# Mutating a nanobody against actin-related protein 2/3 complex subunit 5

The target was actin-related protein 2/3 complex subunit 5 from Chromadorea.

Target sequence: MSKNMQNTSYRKLDVDSFDPEQYDENDETVDTPGLGPDERAVQGFLSSNRLEDALHAALLSPPLKTKDQNVKDRATQLVTKVLQSFKNAEIEATVQKLSIEESDILMKYVYKSMEIGADAAVCQSLLAWHAQLVAKFGHGAIMRVFSGRQRL

Starting nanobody, numbered sequentially along the chain: QVQLQESGGGLVQAGGSLRLSCAASGRTFGINYMGWFRQAPGKEREFVAAVYRSGDFTYNADSVKGRFTISRDNAKNTVSLQMNSLKPEDTAVYYCAALRRELDTGDQTMYWGQGTQVTVSS

Here is the predicted structure of the unmutated complex.
């Protein structure tokens, strides 16, 4: 059955109300963007003192494509909390176990958390992690973070 | 042990500029980061800027991005903070910091200067 053109008047209203920002958000949703790590899983690992498991879980599903800044900020806060749970002596060994993909994601979180203007204790932890990531993965890890356009 | 000495603080009018400097002495081998933090009355000490030992990577807090520029001279073990377009909200004690990696344990320790007062009048 051919579509009657009377739906066209409704379509004009729908089109006029169609926000390009809404359309872009729908496209990102269709691409199944990460909505951040599973906070209950991460907190469960932290409460059980399974710090490496907590970190791996915290690095999953990074909210890089979503436009929801609250989701991005919550993910950054959660990763930052996990990083602070490590003792400085544990950082190097933990970094040795990270994949290049995990390290790139972690670098993005470290950069974002520093930009927020974290307190001194948080920044000490963040800088310690960054130094170890650069030591293992080299200058390329820095360049990959800056060449990527997706942000937290 | 690392000792940090700040200089260059003072009183400046809003919109003005000031340059802070910090010299590191003692066991300076292994300093991966040098940077600046600040503490306003009644607030916690907060991050301002940091620079990696290579000089080619910097962090800046959002509150100072575009106004403050950090640089590092490894030959002199100094870090500098050029502060432009100063606002009354930038009034604080500014602390130099250095993050040093211990060779034998791998531990990373943050060392602090005594601080220098920056006061921005309206």
């Amino acid at each position: 059955m051919s579509k009657n053109m009377q739906n066209t008047s409704y379509r004009k209203l729908d089109v006029d109300s169609f926000d390009p920002e809404q359309y872009d958000e729908n496209d990102e949703t269709v691409d199944t963007p990460g909505l951040g790590p599973d906070e209950r899983a991460v907190q469960g690992f932290l409460s059980s003192n399974r710090l490496e498991d907590a970190l791996h879980a915290a690095l999953l599903s990074p909210p890089l494509k979503t436009k929801d800044q609250n989701v991005k900020d919550r993910a950054t806060q959660l990763v930052t909390k996990v990083l602070q749970s490590f003792k400085n002596a544990e950082i190097e060994a933990t970094v040795q176990k990270l994949s290049i993909e995990e390290s790139d994601i972690l670098m993005k979180y470290v950069y974002k958390s520093m930009e927020i203007g974290a307190d001194a204790a948080v920044c000490q932890s963040l800088l310690a992690w960054h130094a170890q990531l650069v030591a293992k993965f080299g200058h390329g890890a820095i360049m990959r973070v800056f060449s990527g356009r997706q942000r937290l | 042990q690392v000792q940090l000495q700040e200089s260059g603080g003072g009183l400046v009018q809003a919109g003005g500029s000031l340059r802070l400097s910090c010299a590191a002495s003692g066991r300076t081998f292994g300093i991966n980061y040098m940077g600046w933090f600040r503490q306003a009355p009644g607030k916690e000490r907060e991050f301002v800027a940091a620079v990696y030992r290579s000089g080619d990577f910097t962090y800046n807090a959002d509150s100072v991005k575009g106004r403050f520029t950090i640089s590092r001279d490894n030959a002199k073990n100094t870090v500098s903070l050029q502060m432009n377009s100063l606002k009354p909200e930038d009034t604080a004690v500014y602390y130099c910091a250095a993050l040093r990696r211990e060779l034998d344990t791998g531990d990373q320790t943050m060392y602090w200067g005594q601080g220098t007062q920056v006061t921005v009048s309206s």

All structures and outcomes here were computed, and none was tested experimentally.

## L99Y and M110T

Combining L99Y and M110T in CDR3 produced a large predicted loss against the starting design. The binder's L99 had rested against target L127 and A128, and its M110 against Q124. The candidate could not be placed reliably, so the new contacts were unknown, and the start remained the running best.

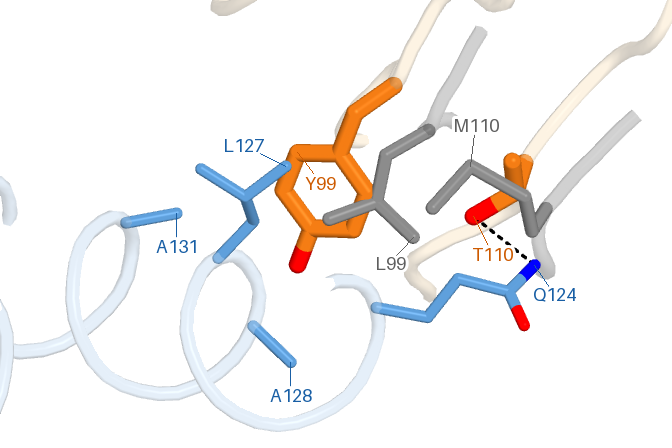
L99Y and M110T near target Q124, L127, A128 and A131, with old side chains gray, new ones orange and target residues blue. The close-ups each come from a single predicted structure, whose polar contacts are dashed; the text counts only contacts that most of the models share.

## D56S and D107E

With D56S in CDR2 and D107E in CDR3, the modelled interface deteriorated. The binder's D56 had grazed target H139, whereas serine made no lasting contact. D107 had brushed target N88 and A89, and glutamate brushed only A89. Such faint contacts explained little, and neither mutation was kept.

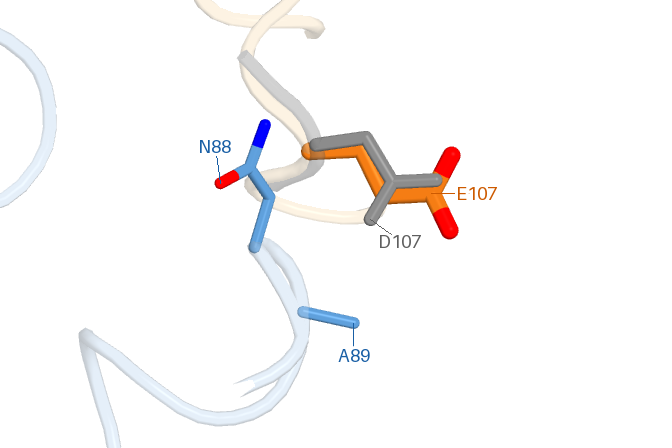
D107E beside target N88 and A89.

## Y59R and L99G

The candidate carrying Y59R and L99G was predicted to bind far worse and was dropped. In CDR2, Y59 had lain against target Y111, M114, L127 and H130, hydrogen-bonding to the last. No dependable placement emerged, but putting a charge on this largely hydrophobic patch and deleting the leucine side chain were both plausible costs.

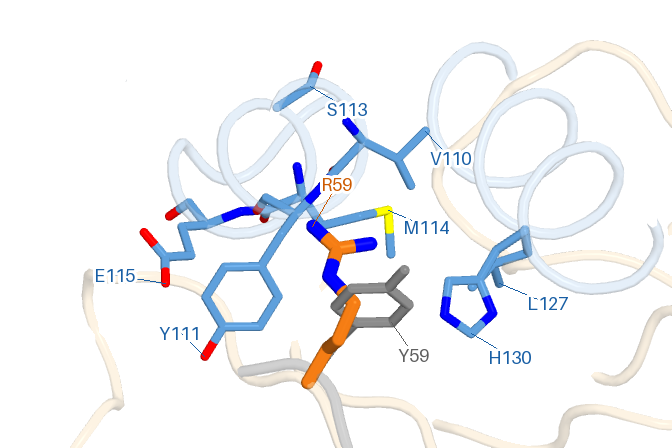
Y59R laid onto the earlier pose, near target Y111, M114, L127 and H130.

## F57I

F57I in CDR2 brought a predicted gain and became the running best. Phenylalanine had contacted target H130, I142 and F146, while isoleucine met H139 and I142. The smaller, branched side chain perhaps fitted this spot more comfortably while still offering I142 a hydrophobic partner.

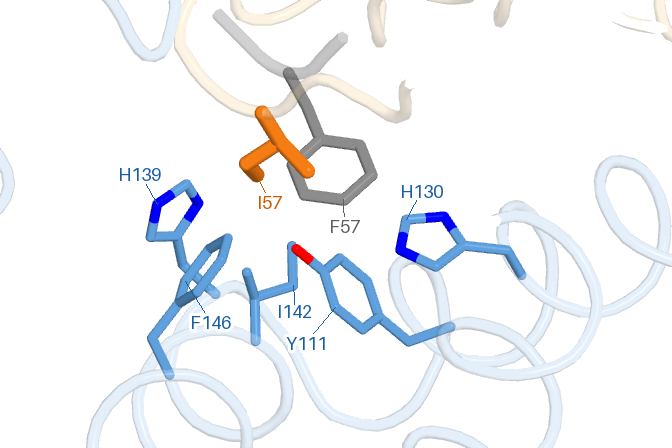
F57I among target H130, H139, I142 and F146.

## Y33W and G55Y

For Y33W in CDR1 with G55Y in CDR2, the predicted effect was strongly negative. Tryptophan retained the contacts with target L127 and H130 but lost A131 and the hydrogen bond to H130. Y55 reached target H139 and I142, where glycine had made no stable contact. The binder also shifted, possibly to accommodate the added bulk, and the pair was discarded.

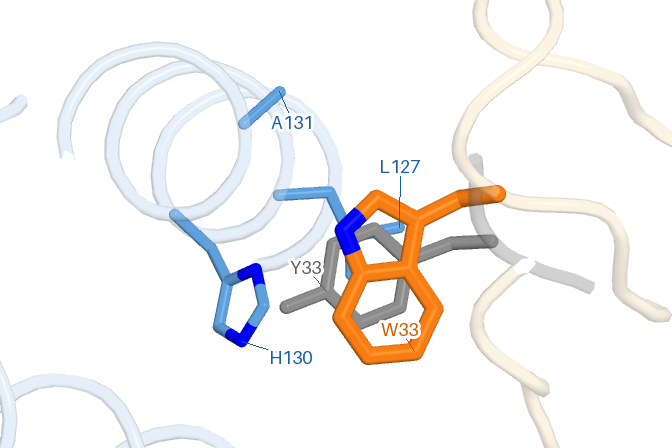
Y33W beside target L127, H130 and A131.

## G106I and T109Y

G106I and T109Y in CDR3 gave a large predicted loss and were not retained. The binder's G106 had only skimmed target N88, and its T109 had skimmed Q124. With no trustworthy model of the new complex, the cause remained unclear.

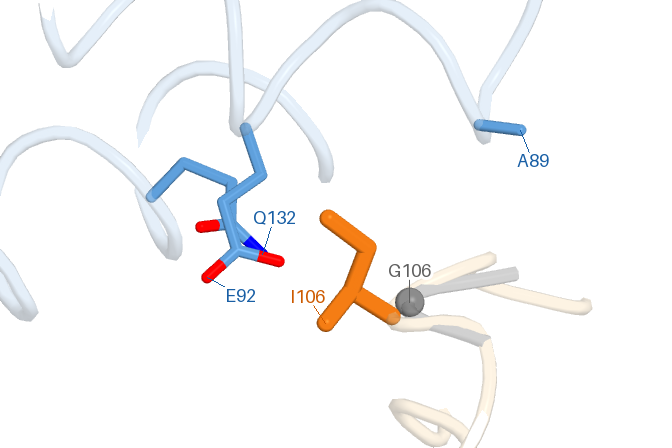
G106I laid onto the earlier pose, near target A89, E92 and Q132.

## I57F and D107E

When I57F was paired with D107E, the modelled interface deteriorated sharply. The restored phenylalanine traded target H139 for Y111, H130 and F146 while keeping I142, and E107 only grazed N88 and A89. Touching more residues did not ensure a better design, and the running best kept I57 and D107.

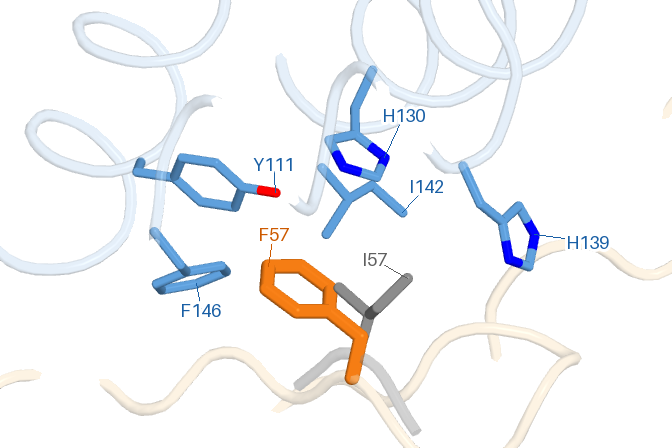
I57F among target Y111, H130, H139, I142 and F146.

## Y52H and G106A

Y52H in CDR2 with G106A was predicted to bind worse and was set aside. Tyrosine had sat firmly against target V134, which the smaller, more polar histidine scarcely reached. A106 made only glancing contacts with target N88, A89 and E92. Reduced cover over V134 may have contributed.

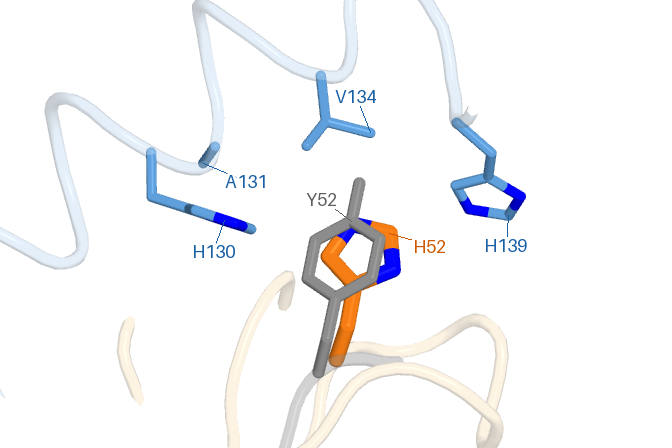
Y52H near target H130, A131, V134 and H139.

## G55I and I57N

The predicted effect of G55I with I57N was strongly negative, so both were dropped. Their contacts could not be modelled reliably. Asparagine may have been a poor substitute for isoleucine against target H139 and I142, or the loop may have needed the flexibility of G55, which had no regular target contact.

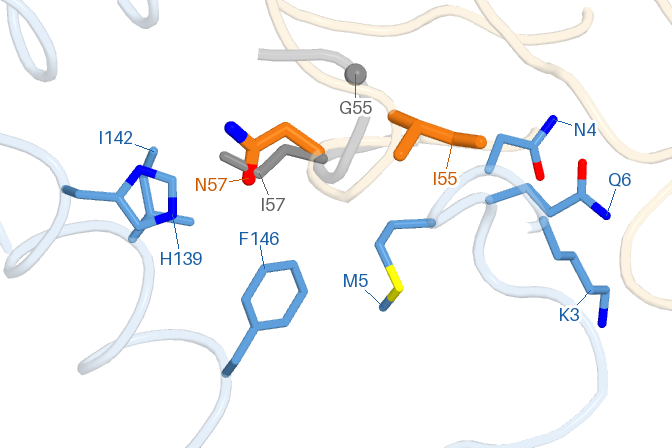
I57N and G55I laid onto the earlier pose, near target H139, I142, F146 and K3 to Q6.

## N32Q and Q108F

With N32Q in CDR1 and Q108F in CDR3, the modelled interface improved, making this the running best. Q32 contacted target A131 just as asparagine had. F108 gave up glutamine's hydrogen bond to the target A128 backbone but kept its own backbone bond to N88, and its ring spread across N88, A128, A131 and Q132. The binder's L99 also gained contact with Q124. Broader ring packing was a likely contributor, although this candidate did not separate the mutations.

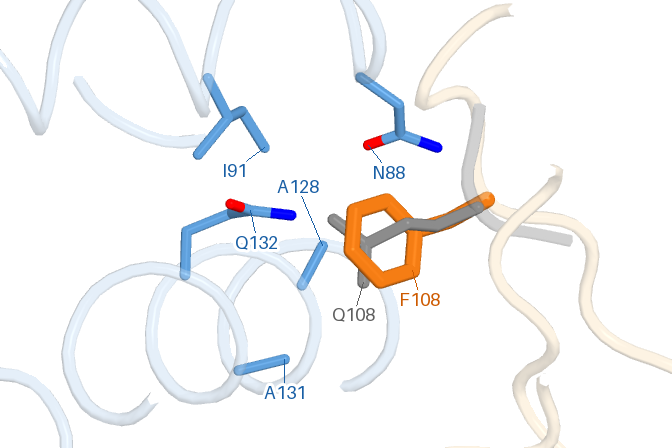
Q108F against target N88, A128, A131 and Q132.

## Y59F and R101L

Y59F together with R101L in CDR3 yielded a predicted gain and became the running best. F59 preserved the contacts with target Y111, M114, L127 and H130 without the hydroxyl's hydrogen bond. L101 abandoned arginine's salt bridge with target E92 and merely brushed Q132. Elsewhere, the binder's F47 gained contact with G117, and its F108 backbone bonded to Q124. Both lost polar interactions thus appeared dispensable, perhaps because their strength was offset by the cost of shedding water.

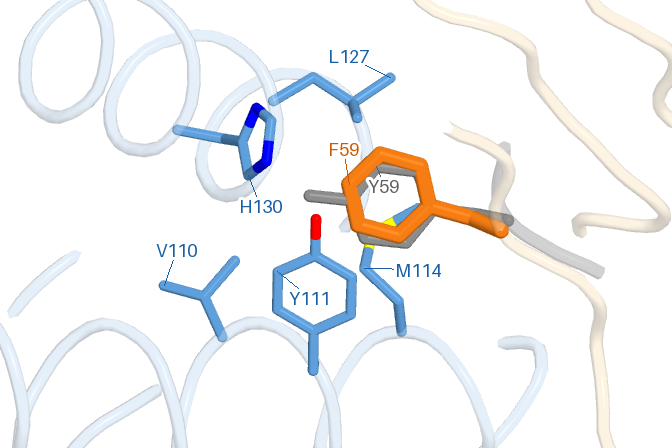
Y59F beside target Y111, M114, L127 and H130.

## Y33V and F108Y

A large predicted loss followed Y33V and F108Y, and neither was carried forward. The binder's Y33 had both contacted and hydrogen-bonded to target L127, H130 and A131, while F108 had covered the patch around A128. The candidate had no credible placement, leaving it uncertain whether the lost ring or the added hydroxyl mattered more.

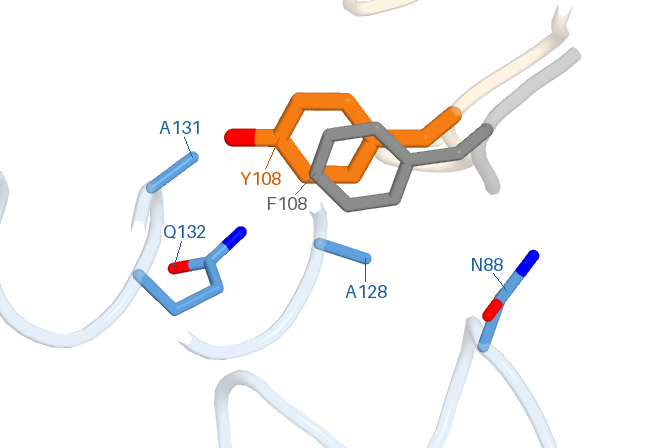
F108Y near target N88, A128, A131 and Q132.

## Y33F and L99M

Y33F with L99M was predicted to bind much worse and was rejected. F33 still met target L127 and H130 but lost A131 and tyrosine's hydrogen bonds. M99 kept L127 and exchanged Q124 for A128. The binder's Q32 regained A131, but I57 lost H139 and F108 lost its backbone bond to Q124. The missing hydroxyl may have mattered, though methionine could have shared responsibility.

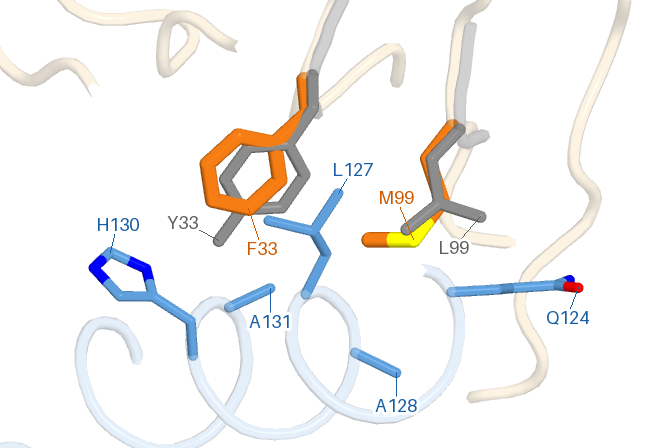
Y33F and L99M near target Q124, L127, A128, H130 and A131.

## F108M

F108M alone made the modelled interface deteriorate markedly, so F108 stayed. Methionine formed a backbone hydrogen bond to target N88 rather than Q124 and nestled only against A128. The binder's L99 also lost Q124. Hydrophobicity alone seemed insufficient here, as the flexible chain did not reproduce the flat ring's coverage.

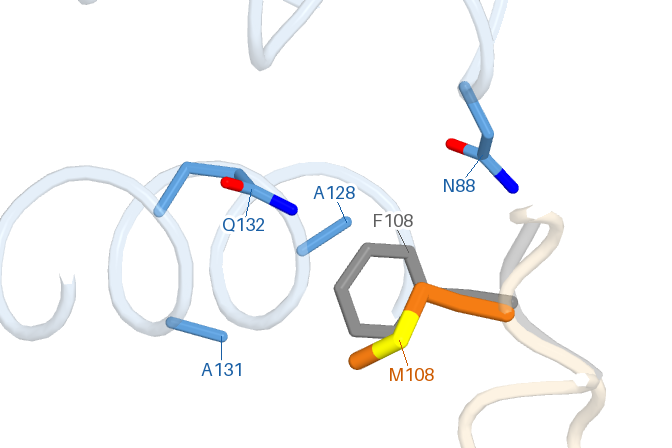
F108M beside target N88, A128, A131 and Q132.

## L99H and L101K

L99H and L101K left predicted binding about unchanged, and the running best stood. H99 kept target Q124 and L127, added A128 and hydrogen-bonded to the Q124 backbone. K101 grazed Q132 as leucine had. These additions were perhaps offset elsewhere: the binder's Y33 lost its bond to the L127 backbone, F47 lost G117, and F108 lost Q132.

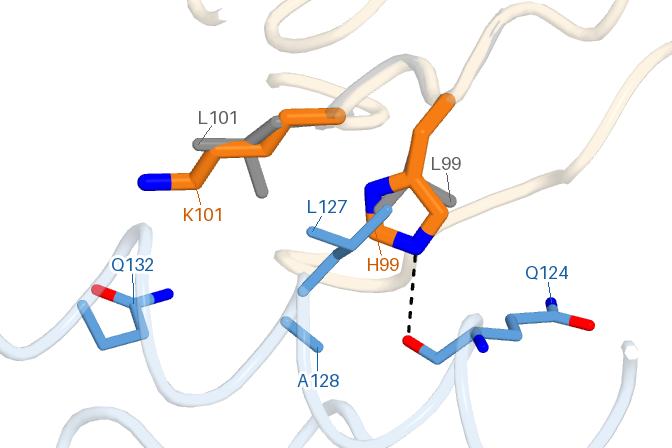
L99H and L101K near target Q124, L127, A128 and Q132.

## Y33S and G106R

The predicted effect of Y33S with G106R was roughly neutral, and the pair was not adopted. Serine touched only target L127, forfeiting tyrosine's hydrogen bonds, while R106 replaced glycine's faint contacts with a salt bridge to target E92. The binder's Q32, A50 and Y52 picked up A131, L127 and H130, respectively, although L99 and F108 lost their links to Q124. Y33 was therefore replaceable in this setting, possibly because its neighbours and the salt bridge compensated.

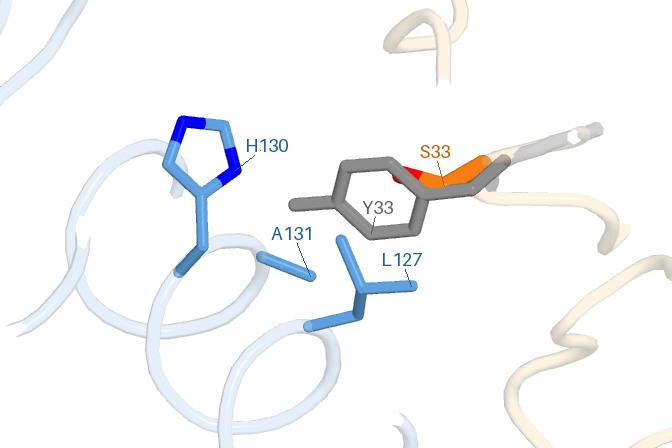
Y33S beside target L127, H130 and A131.

## The final design and what the target favors

The overall best carried N32Q, F57I, Y59F, R101L and Q108F. It was predicted to bind far better than the start, with a confidently modelled interface.

Final sequence: QVQLQESGGGLVQAGGSLRLSCAASGRTFGIQYMGWFRQAPGKEREFVAAVYRSGDITFNADSVKGRFTISRDNAKNTVSLQMNSLKPEDTAVYYCAALRLELDTGDFTMYWGQGTQVTVSS

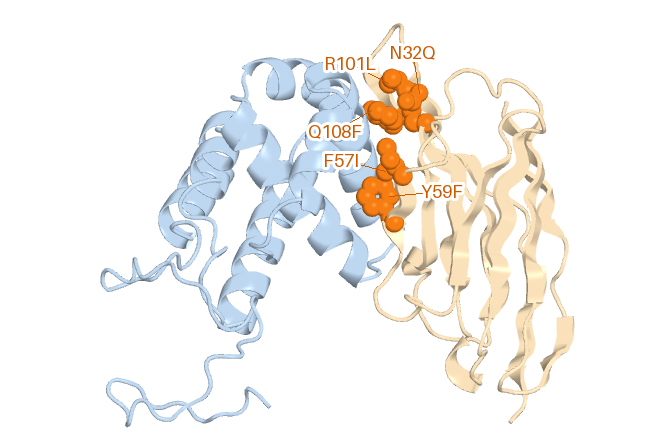
The final complex, with the target pale blue, the binder pale orange and the changed side chains as orange spheres.

The predictions favored hydrophobic side chains shaped to a largely helical target surface: isoleucine at binder position 57 against H139 and I142, phenylalanine at 59 against Y111, M114, L127 and H130, and phenylalanine at 108 across N88, A128, A131 and Q132. The best design also kept Y52 on target V134, L99 on Q124 and L127, and the hydrogen-bonding Y33 on L127, H130 and A131. Serine at 33 and histidine at 99 were each tolerated alongside another mutation.

Binder residues that were never varied supplied further support. F37, F47 and W112 covered the region from target M114 to C123, and K65 formed a salt bridge with E115. A salt bridge to target E92 appeared optional.

The predictions argued most directly against phenylalanine at binder position 57 and methionine at 108. Bulky residues at 55, glutamate at 107, the other replacements tried at 33 and 99, and polar substitutions at 52, 57, 59, 108 and 110 were also disfavored, though only in pairs that left individual effects uncertain.